Q: What is the target?

A: It is a bacterial DUF2914 domain-containing protein, possibly just one domain of it.

Q: Here is the target sequence: MCESITGYEPKYISVAFSIRAVKISCYTSFDDVSDTTFVEHKWYRRDELVTVKRLTLKPPKWSTYSSVQLREDDKGPWRVEVWDARNQMIKTLRFSVTD

And the starting 94-residue minibinder: SAAAEFLANFMDALEALQEEDPEAANKYLQMLFQIMEEYRANPGDPKTRKKFRALAKEIEKKHGKKISDATDKEIQEAMDMMVKYGIFAKLNSS

Predicted structure:
Amino acid sequence: MCESITGYEPKYISVAFSIRAVKISCYTSFDDVSDTTFVEHKWYRRDELVTVKRLTLKPPKWSTYSSVQLREDDKGPWRVEVWDARNQMIKTLRFSVTD
Amino acid sequence: SAAAEFLANFMDALEALQEEDPEAANKYLQMLFQIMEEYRANPGDPKTRKKFRALAKEIEKKHGKKISDATDKEIQEAMDMMVKYGIFAKLNSS
Repeated sequence: MCESITGYEPKYISVAFSIRAVKISCYTSFDDVSDTTFVEHKWYRRDELVTVKRLTLKPPKWSTYSSVQLREDDKGPWRVEVWDARNQMIKTLRFSVTD
Repeated sequence: SAAAEFLANFMDALEALQEEDPEAANKYLQMLFQIMEEYRANPGDPKTRKKFRALAKEIEKKHGKKISDATDKEIQEAMDMMVKYGIFAKLNSS
């Protein structure tokens, strides 16, 4: 289930980050984990895959995160795709890196 | 800045726990999710700041490195940085 704040699908999913930020983190919480499994955070910069972070989930509820270190060349649109162990994309979270 | 140092120490401790004691890290991340939901709904609420400080003290106790030596202003600034530099989502895995 996605975040339930303010009618959900937060209006600021595509959040602008300053390049001065050294690290960007994506925190995901899963309320209904039936068996030990995993998800992947797939980080894309300007529509090109940068890194994939595989994250174990355990029952009954599990929270985890991944981060990327920003560099000068990293300006522009980014997204994190969250994929389950059956290779289904369950969420896309967008943000932009600016000055 | 002192707020940035506090936050860096907080995140370093949490990252170490994710490898060393993933059950503890999961518990603390769940608490962090709740705290940040409350903060986004009512930024600057002193009750939420107190919860964040308490979480930092628990992580410090579990990890063994100091991270909770910060003023109320520095805690507030750290939480603002987490909103600015962090993306939080609750999802279903099944």

Where do they meet?

A: A binder strand pairs with the target strand at Ser25, Tyr27 and Ser29, while two binder helices cover the target's Tyr27, Trp62 and Tyr65. All structures and binding outcomes here are computed, not measured. Each mutant is built on the template, the best design so far.

Q: Should we expect Glu15→Val to improve the binder?

A: No, expect a decline. Glu15, in helix 1, forms a salt bridge with target Lys23. Valine cannot, and the mutant has no reliable pose.

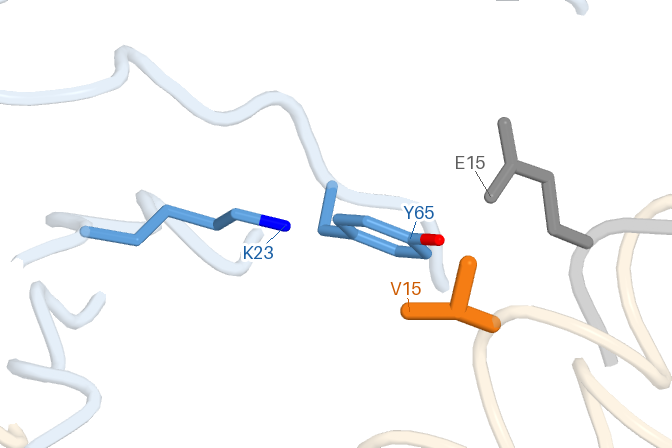
Glu15→Val is shown near target Lys23 and Tyr65, with the old side chain gray, the new one orange and target residues blue. In every panel, a dashed line is a polar contact in that particular model; the text goes by what most predictions agree on, which may be fewer bonds.

Q: My colleague thinks Leu91→Gln binds more poorly than the template. Does it?

A: Yes, the prediction agrees. Leu91, on the binder strand, rests against target Thr28, Phe30, Val82 and Lys91. Of these, glutamine keeps only Phe30, and the pose shifts. The pocket probably prefers a nonpolar side chain.

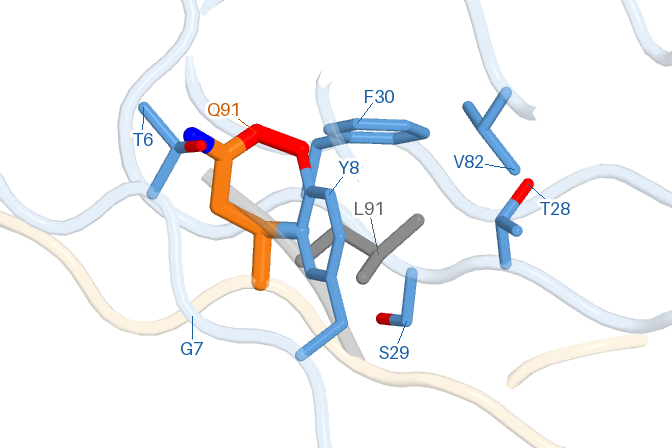
Leu91→Gln is shown with target Thr28, Phe30 and Val82.

Q: Would Tyr85→Lys, Ala89→Asp and Lys90→Phe together be a gain or a loss?

A: A predicted loss. Tyr85 ends helix 4 against target Phe17 and Ala21, Ala89 pairs with the target strand, and Lys90 makes little contact. The mutant cannot be placed with confidence, so the cause is unclear.

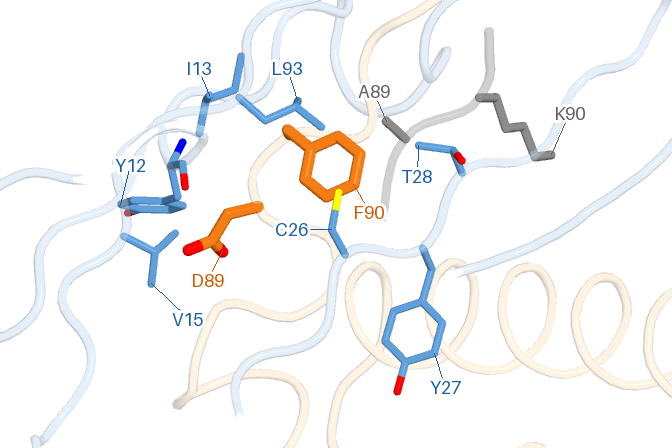
Lys90→Phe and Ala89→Asp are overlaid on the template's pose near target Tyr27 and Leu93.

Q: Should Ala89→Glu help?

A: Yes, improvement is expected, and this becomes the template. Glutamate keeps the backbone hydrogen bonds to target Tyr27 and Ser29 and the contact with Leu93. It also reaches target Lys91, adding packing and a salt bridge that plausibly explain the gain.

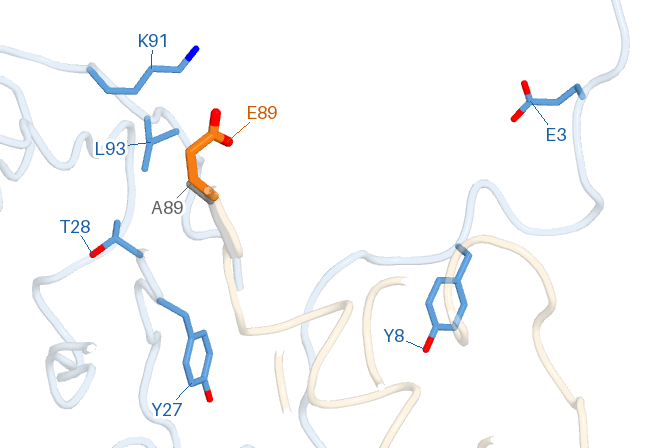
Ala89→Glu is shown with target Tyr27, Lys91 and Leu93.

Q: Does Asn92→Ala weaken binding?

A: Yes, predicted binding falls sharply. This loop residue only grazes the target before and after, so its own contacts explain little. The pose shifts, however, and binder Gln30 and Ser93 lose hydrogen bonds to the target backbone.

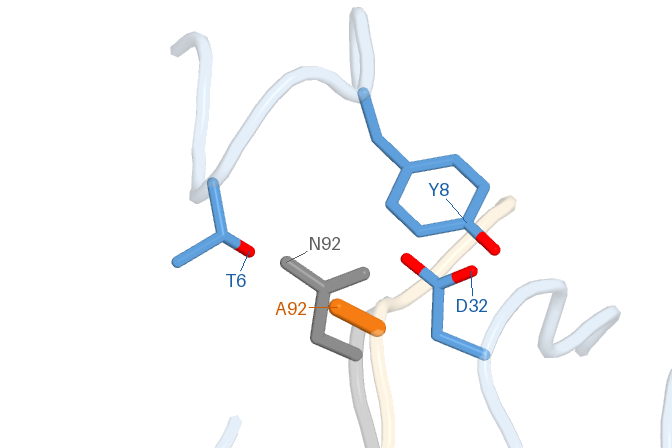
Asn92→Ala is shown with target Thr6, Tyr8 and Asp32.

Q: Is combining Glu15→Lys, Leu32→Phe and Asn92→Gln a gain or a loss?

A: A large predicted loss. Lys15 gives up the salt bridge to target Lys23 and may repel it. Position 32 still touches target Tyr27, and position 92 stays peripheral. No single mutation can be blamed.

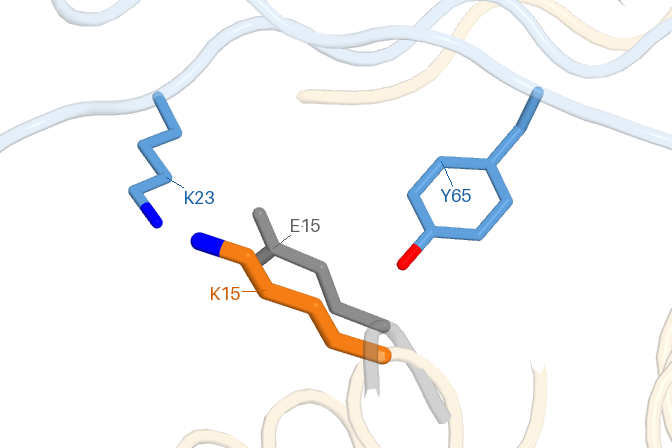
Glu15→Lys is shown with target Lys23 and Tyr65.

Q: If we introduce Tyr85→Asn and Leu91→Ile, should the binder improve?

A: Yes, expect improvement, and both are carried forward. Asn85 keeps the backbone bond to target Ser25 and touches Ala21 instead of Ile24. Ile91 fills the same pocket as leucine, and binder Ile87 regains contact with target Phe17. Other contacts disappear, and neither mutation can take sole credit.

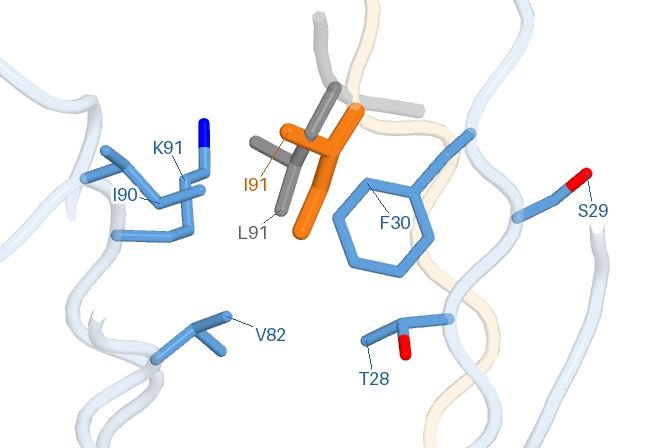
Leu91→Ile is shown with target Thr28, Phe30, Val82 and Lys91.

Q: My colleague expects poorer binding from Glu23→Trp, Asn26→Trp and Gly86→Thr together. Do you?

A: Yes, it is predicted to be far poorer. Both tryptophans, in helix 2, lie against target Trp62, but the salt bridge to target Lys58 and the hydrogen bond to Ser63's backbone vanish. Thr86 adds packing on target Ser25 and Tyr27. Extra bulk apparently does not replace those polar links.

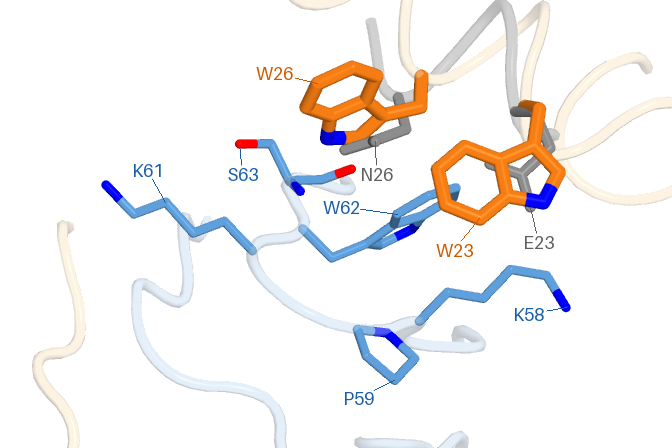
Asn26→Trp and Glu23→Trp are shown with target Lys58, Trp62 and Ser63.

Q: Would Asn26→Tyr, Gln30→Glu and Ile91→Leu be a gain or a loss?

A: A large computed loss, with a shifted pose. Tyr26 loses the hydrogen bond to target Ser63's backbone, and Glu30 bonds to target Ser63 instead of Lys61. Leucine served at 91 in earlier templates, so the helix mutations seem likelier causes.

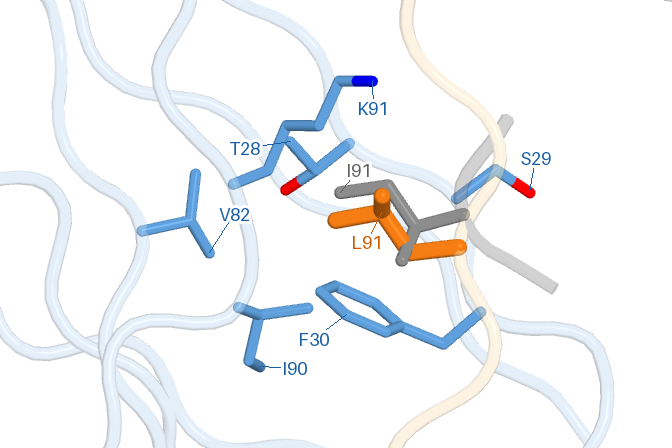
Ile91→Leu is shown with target Thr28, Phe30 and Ile90.

Q: Should we expect improvement from Glu19→Gln, Gln30→Ser and Ile87→Tyr?

A: No, expect a steep decline. On the strand, Tyr87 trades target Phe95 for Val15 and Leu93, and may be too large for that spot. Ser30 switches its hydrogen bond from target Lys61 to Ser63, while position 19 makes no lasting contact. Their effects cannot be separated.

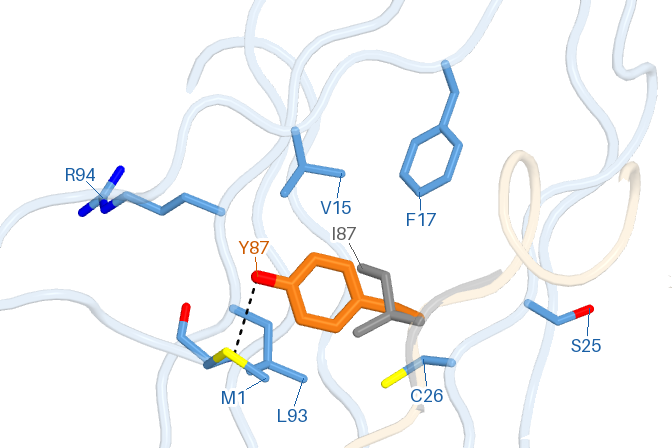
Ile87→Tyr is shown with target Val15, Phe17 and Leu93.

Q: Is Leu29→Ile a poorer binder than the template?

A: Yes, according to the prediction. Leu29, in helix 2, touches target Tyr27, Ser63, Thr64 and Tyr65. Isoleucine branches nearer the backbone and loses Tyr27, which may be the cost in this template.

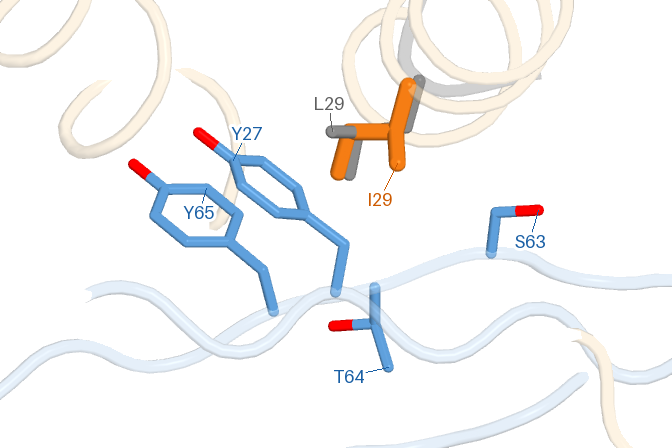
Leu29→Ile is shown with target Tyr27, Ser63, Thr64 and Tyr65.

Q: Is Asp69→Glu a gain or a loss?

A: Neither: predicted binding is about the same, and the template stays. This loop position keeps its charge and has no persistent target contact either way.

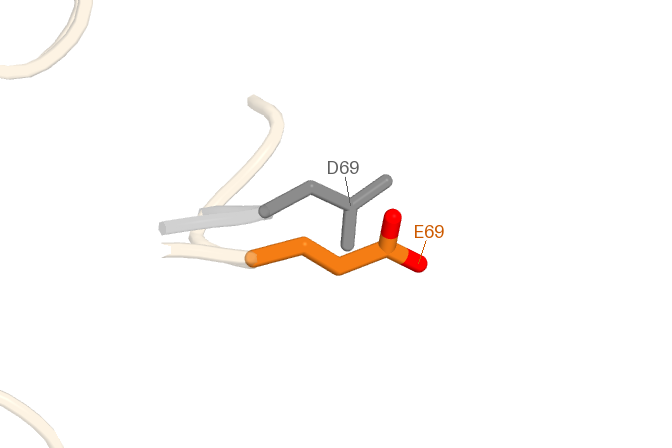
Asp69→Glu is shown with no target residue close enough to draw.

Q: Would Ile87→Met improve things?

A: No, expect a decline. Methionine keeps the strand pairing and target Phe17 and Phe95, and adds Cys26 and Trp43. Those contacts do not explain the drop; perhaps the stiffer, branched isoleucine suits a strand better.

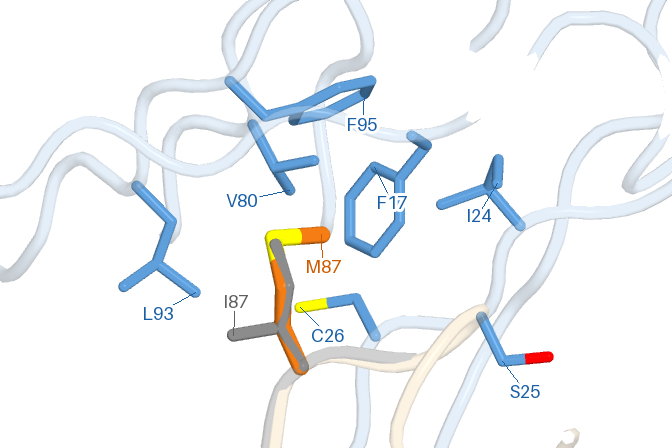
Ile87→Met is shown with target Phe17, Cys26 and Phe95.

Q: My colleague suspects that Leu29→Ile with His63→Asn binds less well. Is that so?

A: Yes, far less well, as modelled. Ile29 again loses target Tyr27. Binder position 63, in helix 3, has no stable target contact with either side chain, so the interface does not explain the larger drop.

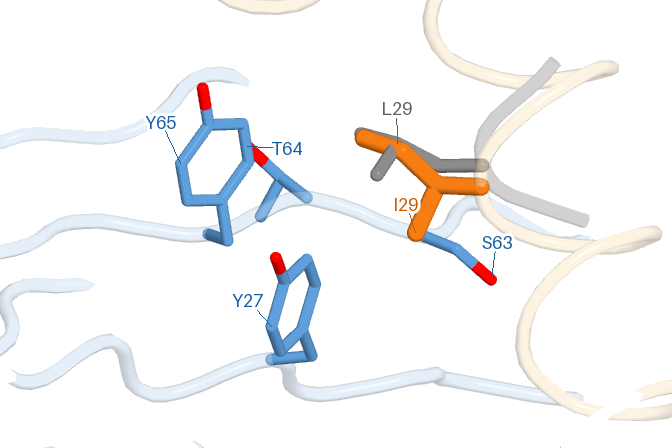
Leu29→Ile is shown beside target Tyr27 and Ser63 through Tyr65.

Q: Would Leu29→Trp with Glu89→Arg be a gain or a loss?

A: A large predicted loss, with no dependable pose. Arginine puts a positive charge where glutamate pairs with target Lys91, and tryptophan may crowd leucine's site by target Tyr27 and Tyr65. Either could be responsible.

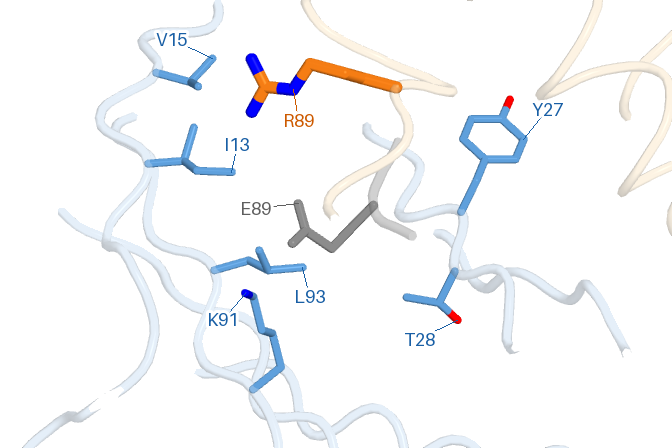
Glu89→Arg is overlaid on the template's pose near target Lys91 and Leu93.

Q: Should Leu29→Ile, Phe33→Leu and Phe52→Leu together improve the binder?

A: Yes, improvement is expected, and all three enter the template. Ile29 still misses target Tyr27, while Leu33 keeps it but gives up Thr28, Ser29 and Ser63. Position 52, in helix 3, has no steady contact. Meanwhile, binder Asp12 and Glu15 gain salt bridges to target Lys23 and Lys53, respectively. Since Ile29 alone is unfavorable, the smaller side chains at 33 and 52 may let the helices settle differently.

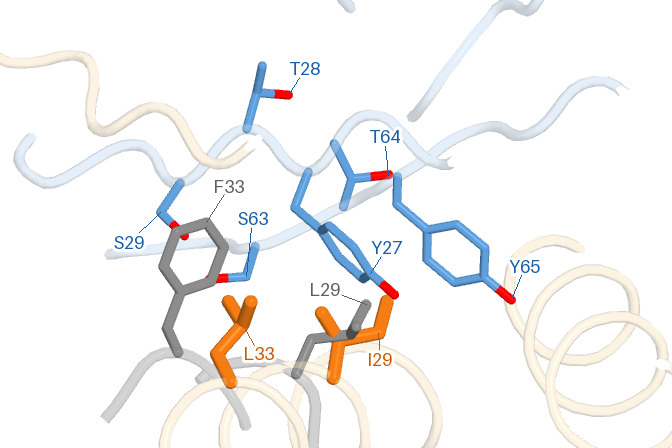
Leu29→Ile and Phe33→Leu are shown with target Tyr27, Ser63 and Tyr65.

Q: Does Asn26→Asp with Phe88→Trp bind more poorly?

A: Yes, predicted binding is much weaker. Asp26 still touches target Trp62 but loses the bond to Ser63's backbone, probably because it lacks asparagine's amide donor. Trp88 rests on target Tyr27 as phenylalanine does, though binder Met36 loses that contact. Both mutations may contribute.

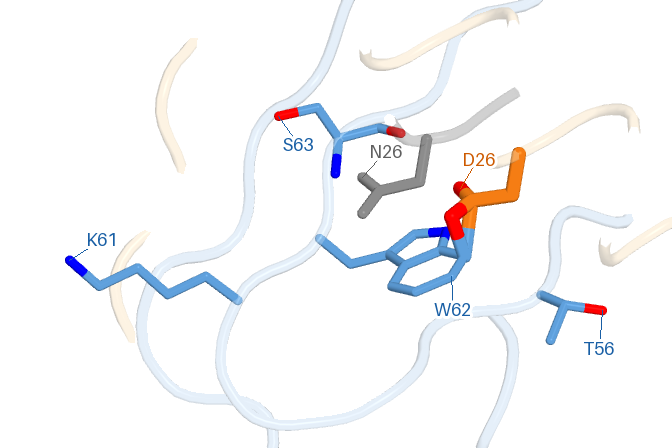
Asn26→Asp is shown with target Trp62 and Ser63.

Q: Which design is best overall?

A: The one carrying Leu29→Ile, Phe33→Leu, Phe52→Leu, Tyr85→Asn, Ala89→Glu and Leu91→Ile. It is predicted to bind far better than the start, with a confidently modelled interface.

Its sequence is: SAAAEFLANFMDALEALQEEDPEAANKYIQMLLQIMEEYRANPGDPKTRKKLRALAKEIEKKHGKKISDATDKEIQEAMDMMVKNGIFEKINSS

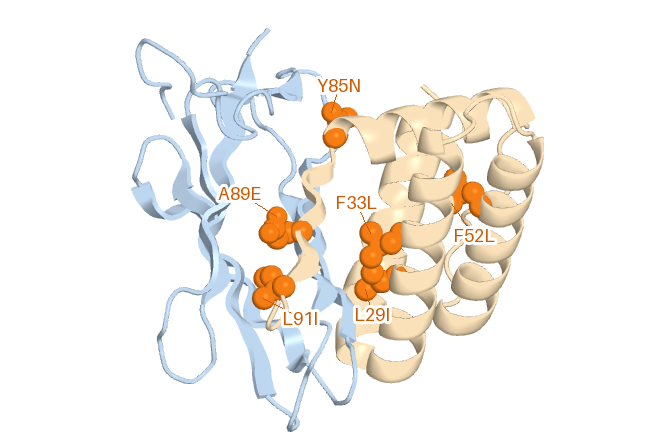
The final complex is shown with the target pale blue, the binder pale orange and the changed side chains as orange spheres.

Q: What does this target want from a binder?

A: The predictions favor a strand paired along target Ser25 to Asp31. It carries isoleucine at 87 against target Phe17 and Phe95, glutamate at 89 beside target Lys91, and a branched nonpolar residue at 91 against target Phe30.

On the helices, they favor nonpolar side chains at 11, 29 and 33 over target Tyr27 and Tyr65, with the best shapes apparently depending on one another. Acidic residues at 12, 15 and 23 meet target lysines, and Asn26 bonds to the backbone of target Ser63.

They disfavor valine at 15, methionine at 87, glutamine at 91 and alanine at 92. Positive charge at 15 or 89, large aromatics at 29 or 87, and replacing Asn26 also look risky, though that evidence comes only from combined mutations.